Single edits to an antibody Fv modelled against a MoaD/ThiS family protein

The starting design was an antibody Fv set against a helical face and adjoining loops of a MoaD/ThiS family protein from a Gammaproteobacteria bacterium. All structures and binding outcomes here are computer predictions, not measurements.

Target: MARVFIPDHLASVTDNVREVEVMASTFRELVQKLDERFPGAAEAIMGKVAVAIDGDIIHDPFLDPLEADSEVHFLHRIEGG

Starting design: VH: EVQLVQSGAEVKKPGASVKVSCKASGYNFDFNFLYWVRQAPGQGLEWIGEIFALYSDTNFNEKFKSRATLTVDTSTSTAYLELSSLRSEDTAVYYCARLFSLPYWGQGTLVTVSS VL: DIQMTQSPSSLSASVGDRVTITCKASQNVDDYLAWFQQKPGKAPKGLIRSASTLLSGVPSRFSGSGSGTDFTLTISSLQPEDFATYYCQQHSNGRVTFGQGTKVEIK

Co-folded model of the target and the binder:
């Protein structure tokens, strides 16, 4: 199960759930499952946040692989303005 | 309000191709998955595949992978299913849908494949 | 692939009856299970998401339960408008699988 850590700026989408476990082998699958559990999550995440997957910062991840014990943190994406 | 409006019914001969359109409104099309599901007469629901519009990234039921193409036009928020090498068993109602947390289904498109 | 098996394949019941439909997954799907209603000639309509969460606008007589491999849809007091086919659907493995459907006929 990947461990997903929800930051303050996404907390309203997750009803203040701050940590979830998700069985996913790619970031794509993780986002799909988060959106199913938390309506609007895919829209809140995709194109709007950077992600740390096991400590590696990835901008606009999608097919990036996840391990069974991966840790995923959503980060602010700097959008300019 | 979410709407998925599909193109009209099609009649095709075996060996032809069909392209079904699905125009979305009322949600952020680019940042969502859109699913394609079909239902043959008197049969259950069968998943064809889905597309994530922003990246045009697709995932297919292996049964259809060699014959199905999913595309989007993000400027018009329209998704397309193209199914090639049609056979009589491809006669079905084809649906585009959002599934799971916020399910919305298009009205369906009947595709009839007959000699 | 994960197989979804619904029971029964069909049933007949009277208005007011409690109806129970089961769905069994061949592998653990956690709570990534939905229920749909389909009336003849119409697109499916969502009822339940995440195994037990009732969708907006769905009558409270519908409820879902279960997790893992064994799931149940219950209609607490069957109404004439509940004549339909019901499908379960899983997506826990990046693929979508529907149950074969359960046809509910009103006596």
């Amino acid at each position: 199960m990947a461990r997903v850590f929800i930051p303050d700026h996404l907390a309203s989408v997750t009803d203040n759930v701050r940590e979830v476990e998700v069985m996913a082998s790619t970031f794509r699958e993780l986002v799909q499952k988060l959106d199913e559990r938390f309506p609007g999550a895919a829209e809140a995440i995709m194109g709007k946040v950077a992600v740390a997957i096991d400590g590696d910062i990835i901008h606009d991840p999608f097919l990036d692989p996840l391990e069974a014990d991966s840790e995923v943190h959503f980060l602010h994406r700097i959008e300019g303005g | 309000e979410v709407q998925l409006v599909q193109s009209g019914a099609e009649v095709k001969k075996p060996g032809a191709s069909v392209k079904v359109s699905c125009k979305a409104s009322g949600y952020n099309f680019d940042f969502n998955f859109l699913y394609w599901v079909r239902q043959a007469p008197g049969q259950g629901l069968e998943w064809i595949g889905e597309i994530f519009a922003l990246y045009s990234d697709t995932n297919f039921n292996e049964k259809f992978k060699s014959r199905a193409t999913l595309t989007v036009d993000t400027s018009t928020s329209t998704a397309y299913l193209e199914l090639s090498s049609l056979r009589s068993e491809d006669t079905a109602v084809y649906y585009c849908a959002r599934l799971f947390s916020l399910p919305y289904w298009g009205q369906g498109t009947l595709v009839t494949v007959s000699s | 692939d994960i197989q979804m098996t619904q029971s029964p394949s069909s049933l007949s019941a009277s208005v007011g009856d409690r109806v129970t439909i089961t769905c069994k997954a061949s592998q653990n799907v956690d709570d990534y299970l939905a229920w749909f209603q389909q009336k003849p000639g119409k697109a499916p309509k969502g009822l339940i998401r995440s195994a037990s969460t009732l969708l907006s606008g769905v009558p409270s007589r519908f409820s879902g339960s279960g997790s893992g491999t064994d799931f149940t849809l219950t209609i607490s007091s069957l109404q004439p408008e509940d004549f339909a086919t019901y499908y379960c659907q899983q997506h826990s493995n990046g693929r979508v699988t529907f149950g074969q459907g359960t046809k509910v006929e009103i006596k």

Numbering runs sequentially along each chain rather than following an antibody scheme. Binder residues are marked VH or VL, and unmarked residues belong to the target.

Initially, VH Phe31, VH Phe52 and VH Tyr55 lay against Met46, with the latter two also covering Phe62. VH Glu50 and VH Asp57 formed salt bridges with Arg28. CDR-H3 rested on Asp35, Glu36 and Pro39, while VL met Lys33 and Glu36. Each mutant was made from and compared with the working design, the best so far.

The first mutant, VL Y32E, replaced a CDR-L1 tyrosine lying against Lys33. Binding was predicted to stay about the same. The glutamate formed a salt bridge with Lys33, and VL Asp31 formed one with Arg37. Such pairs may only repay the cost of stripping water from the charges.

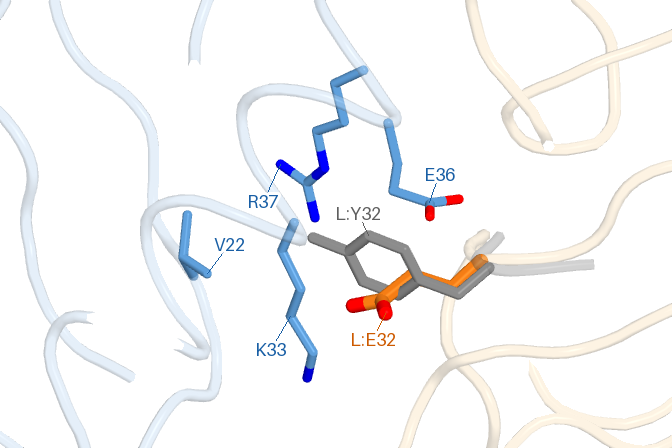
VL Y32E with target Lys33, Glu36 and Arg37, showing the old side chain in gray, the new in orange and the target residues in blue. Only one of the repeated predictions is pictured each time, with dashes for its possible hydrogen bonds; only those that persist from model to model count as bonds in the text.

VL Y32W put a larger ring in place of the same tyrosine beside Lys33. Expected affinity hardly moved. Tryptophan also reached Arg37, but VL Arg49 lost its hydrogen bond to the Glu36 backbone, possibly offsetting the added contact.

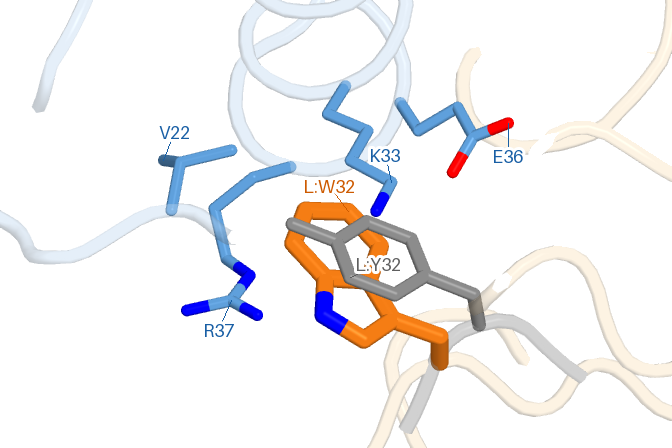
VL Y32W with target Lys33, Glu36 and Arg37.

VL S92D altered a CDR-L3 serine whose backbone was hydrogen-bonded to Lys33. The edit was predicted to be roughly neutral. Aspartate exchanged that bond for a salt bridge with Lys33 but sat near Glu29, so attraction and repulsion may have cancelled.

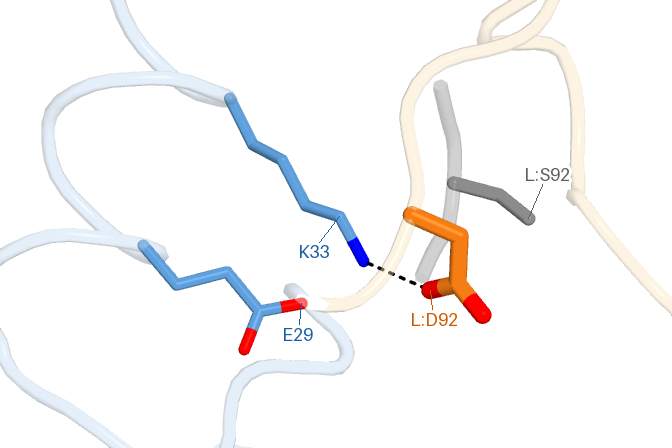
VL S92D with target Glu29 and Lys33.

VH F33L removed a CDR-H1 ring that rested on Arg28 and Gln32. It was predicted to impair binding severely. The complex could not be modelled with confidence, so the new contacts are unknown. The broad aromatic face may provide support that a smaller, branched leucine cannot.

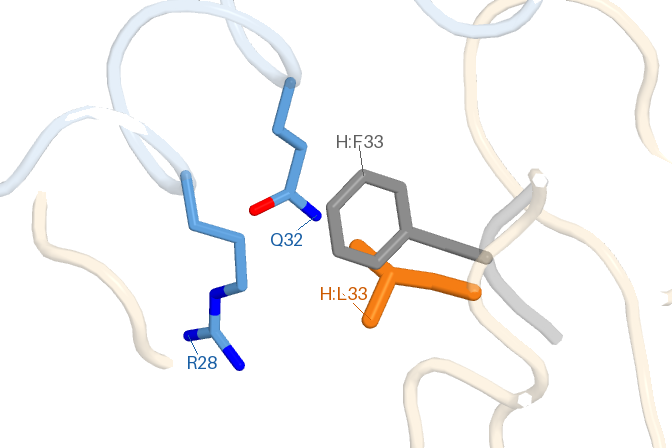
VH F33L with target Arg28 and Gln32.

In CDR-H2, VH D57S replaced an aspartate that paired with Arg28 and touched Phe62. This was predicted to improve binding, and the mutant became the working design. Serine hydrogen-bonded to Arg28 and stayed against Phe62. A small, uncharged residue probably suits that hydrophobic ring better than a carboxylate does.

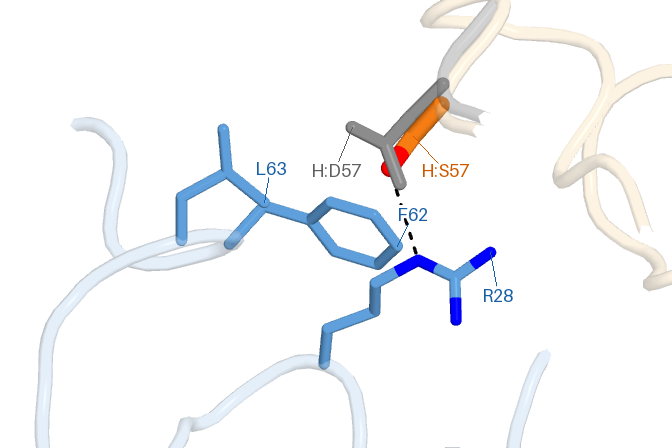
VH D57S with target Arg28, Phe62 and Leu63.

VL G94Y added a ring at a CDR-L3 glycine that only grazed Glu29. The mutant was expected to have reduced affinity. Tyrosine met Thr26 and Leu63, but the Fv shifted, and VH Asn28 and VH Phe31 left Glu43. The added bulk may have forced a less favorable seating.

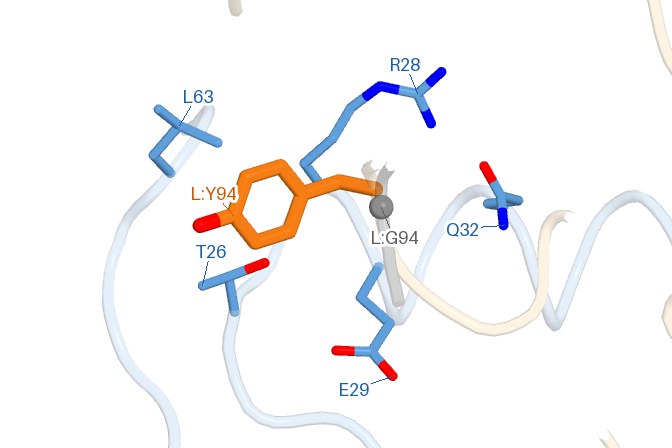
VL G94Y with target Thr26, Glu29 and Leu63, the old binder being overlaid on the new pose.

VL Y32F removed the hydroxyl from the tyrosine next to Lys33. Predicted binding was essentially unchanged. Phenylalanine touched both Lys33 and Glu36. Together with the glutamate and tryptophan mutants, this suggested a tolerant position, and the tyrosine was retained.

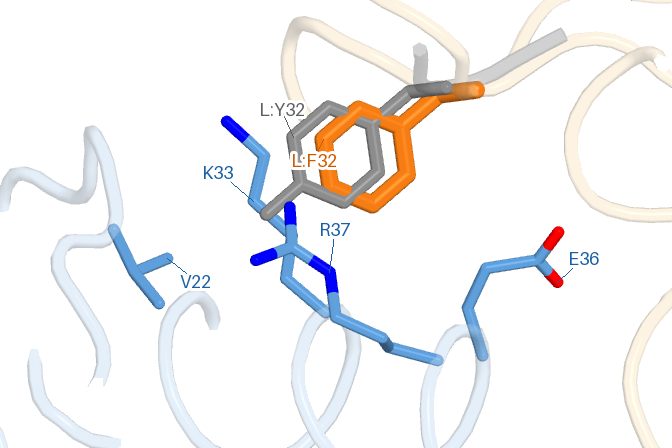
VL Y32F with target Lys33, Glu36 and Arg37.

VH Y35F removed the hydroxyl from a CDR-H1 tyrosine that hydrogen-bonded to Gln32. The edit was predicted to boost binding greatly and was carried forward. The new ring made only faint contact with Arg28, but the Fv resettled. VH Phe33 left Gln32 and gained Met46 and Phe62, while VH Phe31 moved from Glu43 and Met46 to Lys48. Losing the hydroxyl may have freed the Fv to fit the hydrophobic patch more closely.

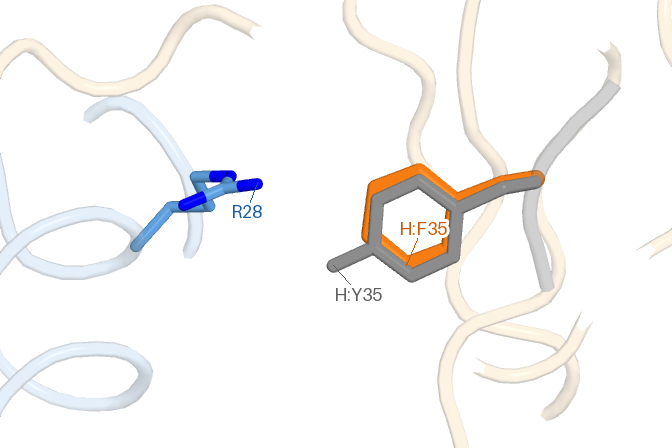
VH Y35F with target Arg28, the old binder being overlaid on the new pose.

VH E50D shortened the CDR-H2 glutamate that lay along Arg28 and formed a salt bridge with it. A large loss of affinity was predicted. The bridge survived, but the packing did not. VH Phe33 lost Met46, VH Phe31 returned to its earlier partners, and VH Tyr55 lost a hydrogen bond to the Gly47 backbone. Reach therefore seemed to matter as well as charge.

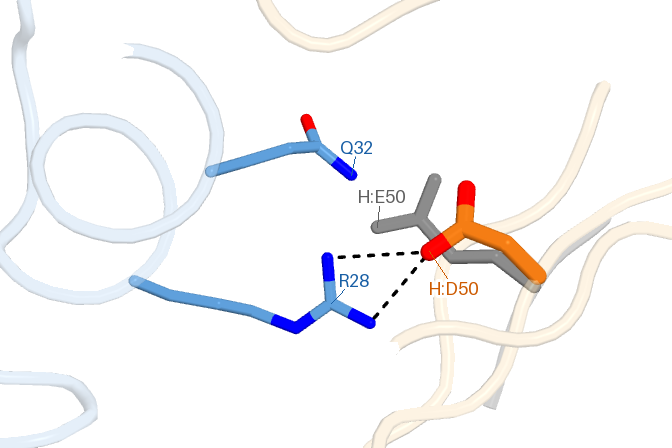
VH E50D with target Arg28 and Gln32, the old binder being overlaid on the new pose.

VL S92E revisited the serine whose backbone bonded to Lys33. It was predicted to diminish binding sharply. Glutamate kept that bond and added a salt bridge with Lys33, yet the VH contacts slipped back as they had with VH E50D. The local contacts do not explain this loss. Aspartate had been tolerated, but in an earlier design, so the difference cannot be assigned to length alone.

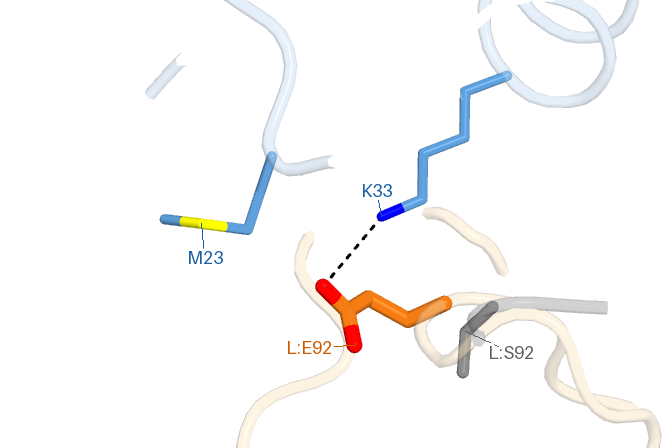
VL S92E with target Met23 and Lys33.

In CDR-L2, VL S50I replaced a serine hydrogen-bonded to the Glu36 backbone. This was expected to reduce affinity substantially. Isoleucine pressed against Glu36 without that bond, the Fv moved, and the same VH contacts reverted. A bulky, nonpolar side chain probably fits poorly at this polar spot.

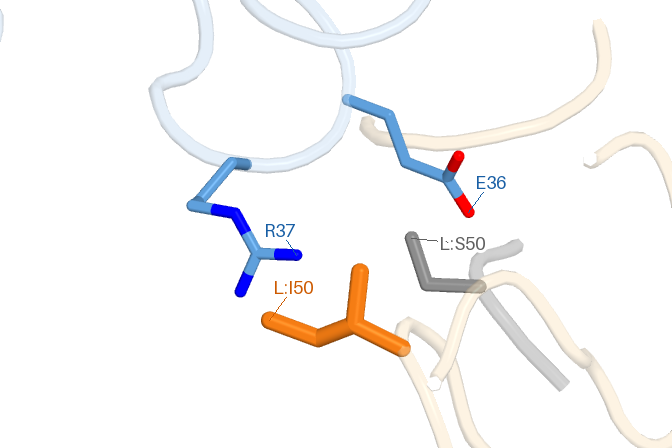
VL S50I with target Glu36 and Arg37.

VH N59Y changed a CDR-H2 asparagine touching Phe62 and Leu63. It was expected to enhance affinity and joined the working design. Tyrosine lay against Arg28 and Leu63. New hydrogen bonds linked VH Asn32 to Glu43 and VH Glu50 to Gln32, and VH Phe33 regained Gln32, although VH Phe100 left Arg28 and Asp35. The ring likely helped by offering a broad surface to both the arginine and the leucine.

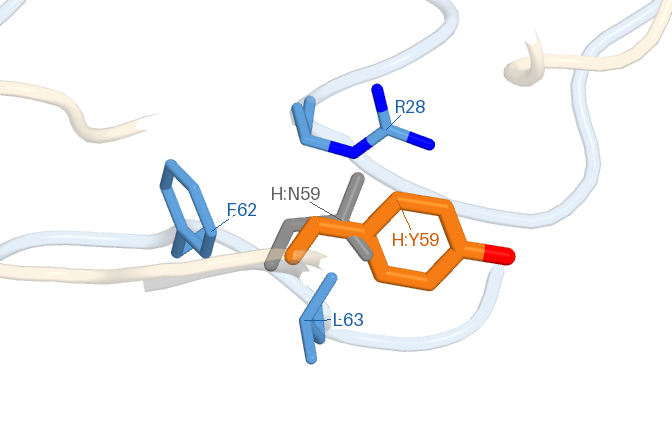
VH N59Y with target Arg28, Phe62 and Leu63.

VH Y59P then exchanged that ring on Arg28 and Leu63 for proline. Binding was predicted to be heavily impaired. Proline made no lasting contact with the target, and the hydrogen bonds from VH Glu50 to Gln32 and from VH Tyr55 to Gly47 disappeared. Besides removing the aromatic surface, proline may have distorted the backbone.

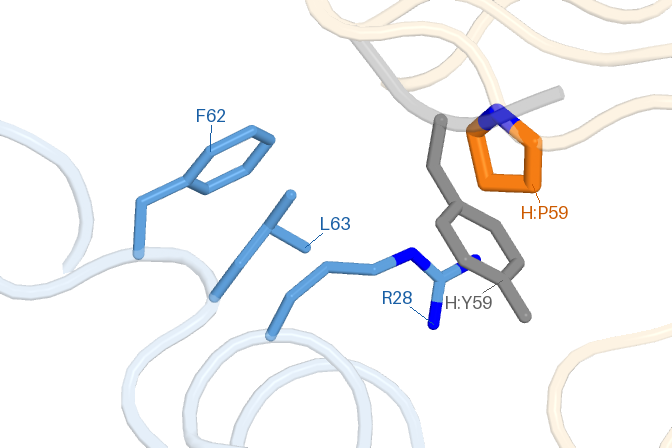
VH Y59P with target Arg28, Phe62 and Leu63.

VH S57W enlarged the serine that by now touched only Phe62. The edit was predicted to diminish binding markedly. Tryptophan reached Met46, Asp60 and Phe62, but VH Tyr55 lost its contact with Asp60 and its bond to Gly47. The large ring probably crowded its neighbor.

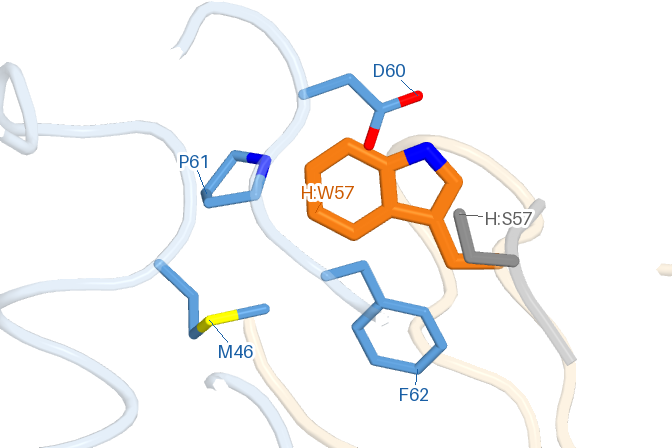
VH S57W with target Met46, Asp60, Pro61 and Phe62.

VH T58Y altered a CDR-H2 threonine that just brushed Phe62 and Leu63. No appreciable change in affinity was expected. Tyrosine remained equally peripheral, suggesting that this side chain points away from the interface.

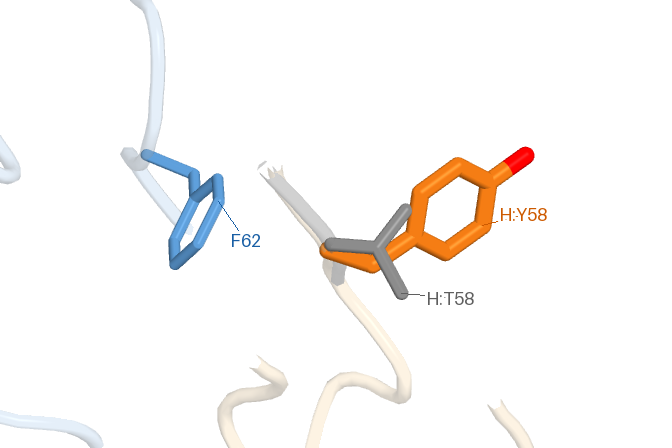
VH T58Y with target Phe62.

VH S57G deleted the serine side chain beside Phe62. Predicted binding remained comparable, and serine was kept. Glycine scarcely reached Phe62, but VH Tyr55 moved from Met46 and Gly47 to Phe62 and the Pro61 backbone, perhaps compensating. This again fitted a preference for small, uncharged residues.

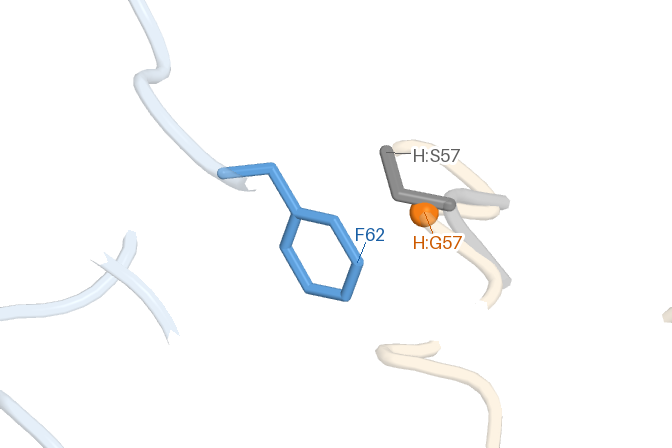
VH S57G with target Phe62.

VH S101T added a methyl group to a CDR-H3 serine that hydrogen-bonded to Asp35 and rested on Pro39. The predicted effect on binding was negligible. Threonine preserved both interactions, presumably through its similar size and hydroxyl, though VL Arg49 lost a salt bridge with Glu36. The edit was not adopted.

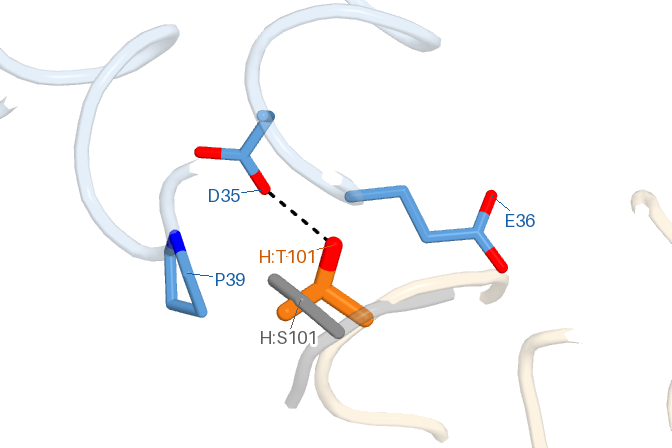
VH S101T with target Asp35, Glu36 and Pro39.

The best design overall combined VH D57S, VH Y35F and VH N59Y. It was predicted to bind far better than the start, with a confidently modelled interface.

Final design: VH: EVQLVQSGAEVKKPGASVKVSCKASGYNFDFNFLFWVRQAPGQGLEWIGEIFALYSSTYFNEKFKSRATLTVDTSTSTAYLELSSLRSEDTAVYYCARLFSLPYWGQGTLVTVSS VL: DIQMTQSPSSLSASVGDRVTITCKASQNVDDYLAWFQQKPGKAPKGLIRSASTLLSGVPSRFSGSGSGTDFTLTISSLQPEDFATYYCQQHSNGRVTFGQGTKVEIK

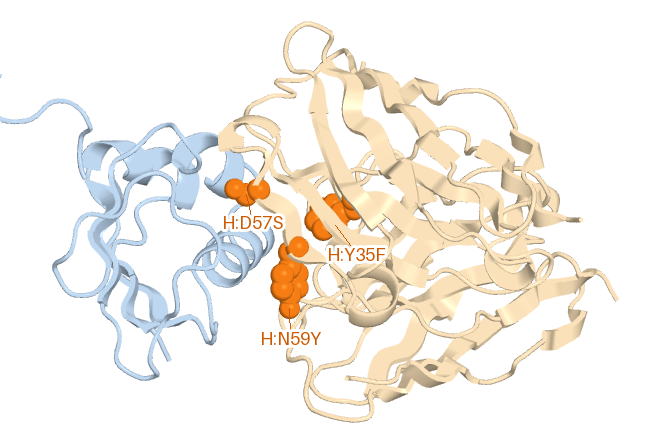
The final complex, with the target in pale blue, the binder in pale orange and the side chains that differ from the start as orange spheres.

For this target, the predictions favor aromatic cover over Arg28, Met46, Phe62 and Leu63. VH Phe33 and VH Tyr59 supplied it together with VH Phe52 and VH Tyr55, although the last two were never varied. They also favor full-length glutamate at VH 50 to reach Arg28, phenylalanine over tyrosine at VH 35, and a small, uncharged residue at VH 57. Along the helix, small hydroxyl-bearing residues suited VL 50 beside Glu36 and VH 101 beside Asp35, while VL 32 and VH 58 tolerated the changes tried.

The predictions argue against bulk at VH 57, VL 50 and VL 94, leucine at VH 33, proline at VH 59 and glutamate at VL 92. New salt bridges to Lys33 never improved predicted binding, and an added contact appeared to count for little when the VH aromatics lost their seating.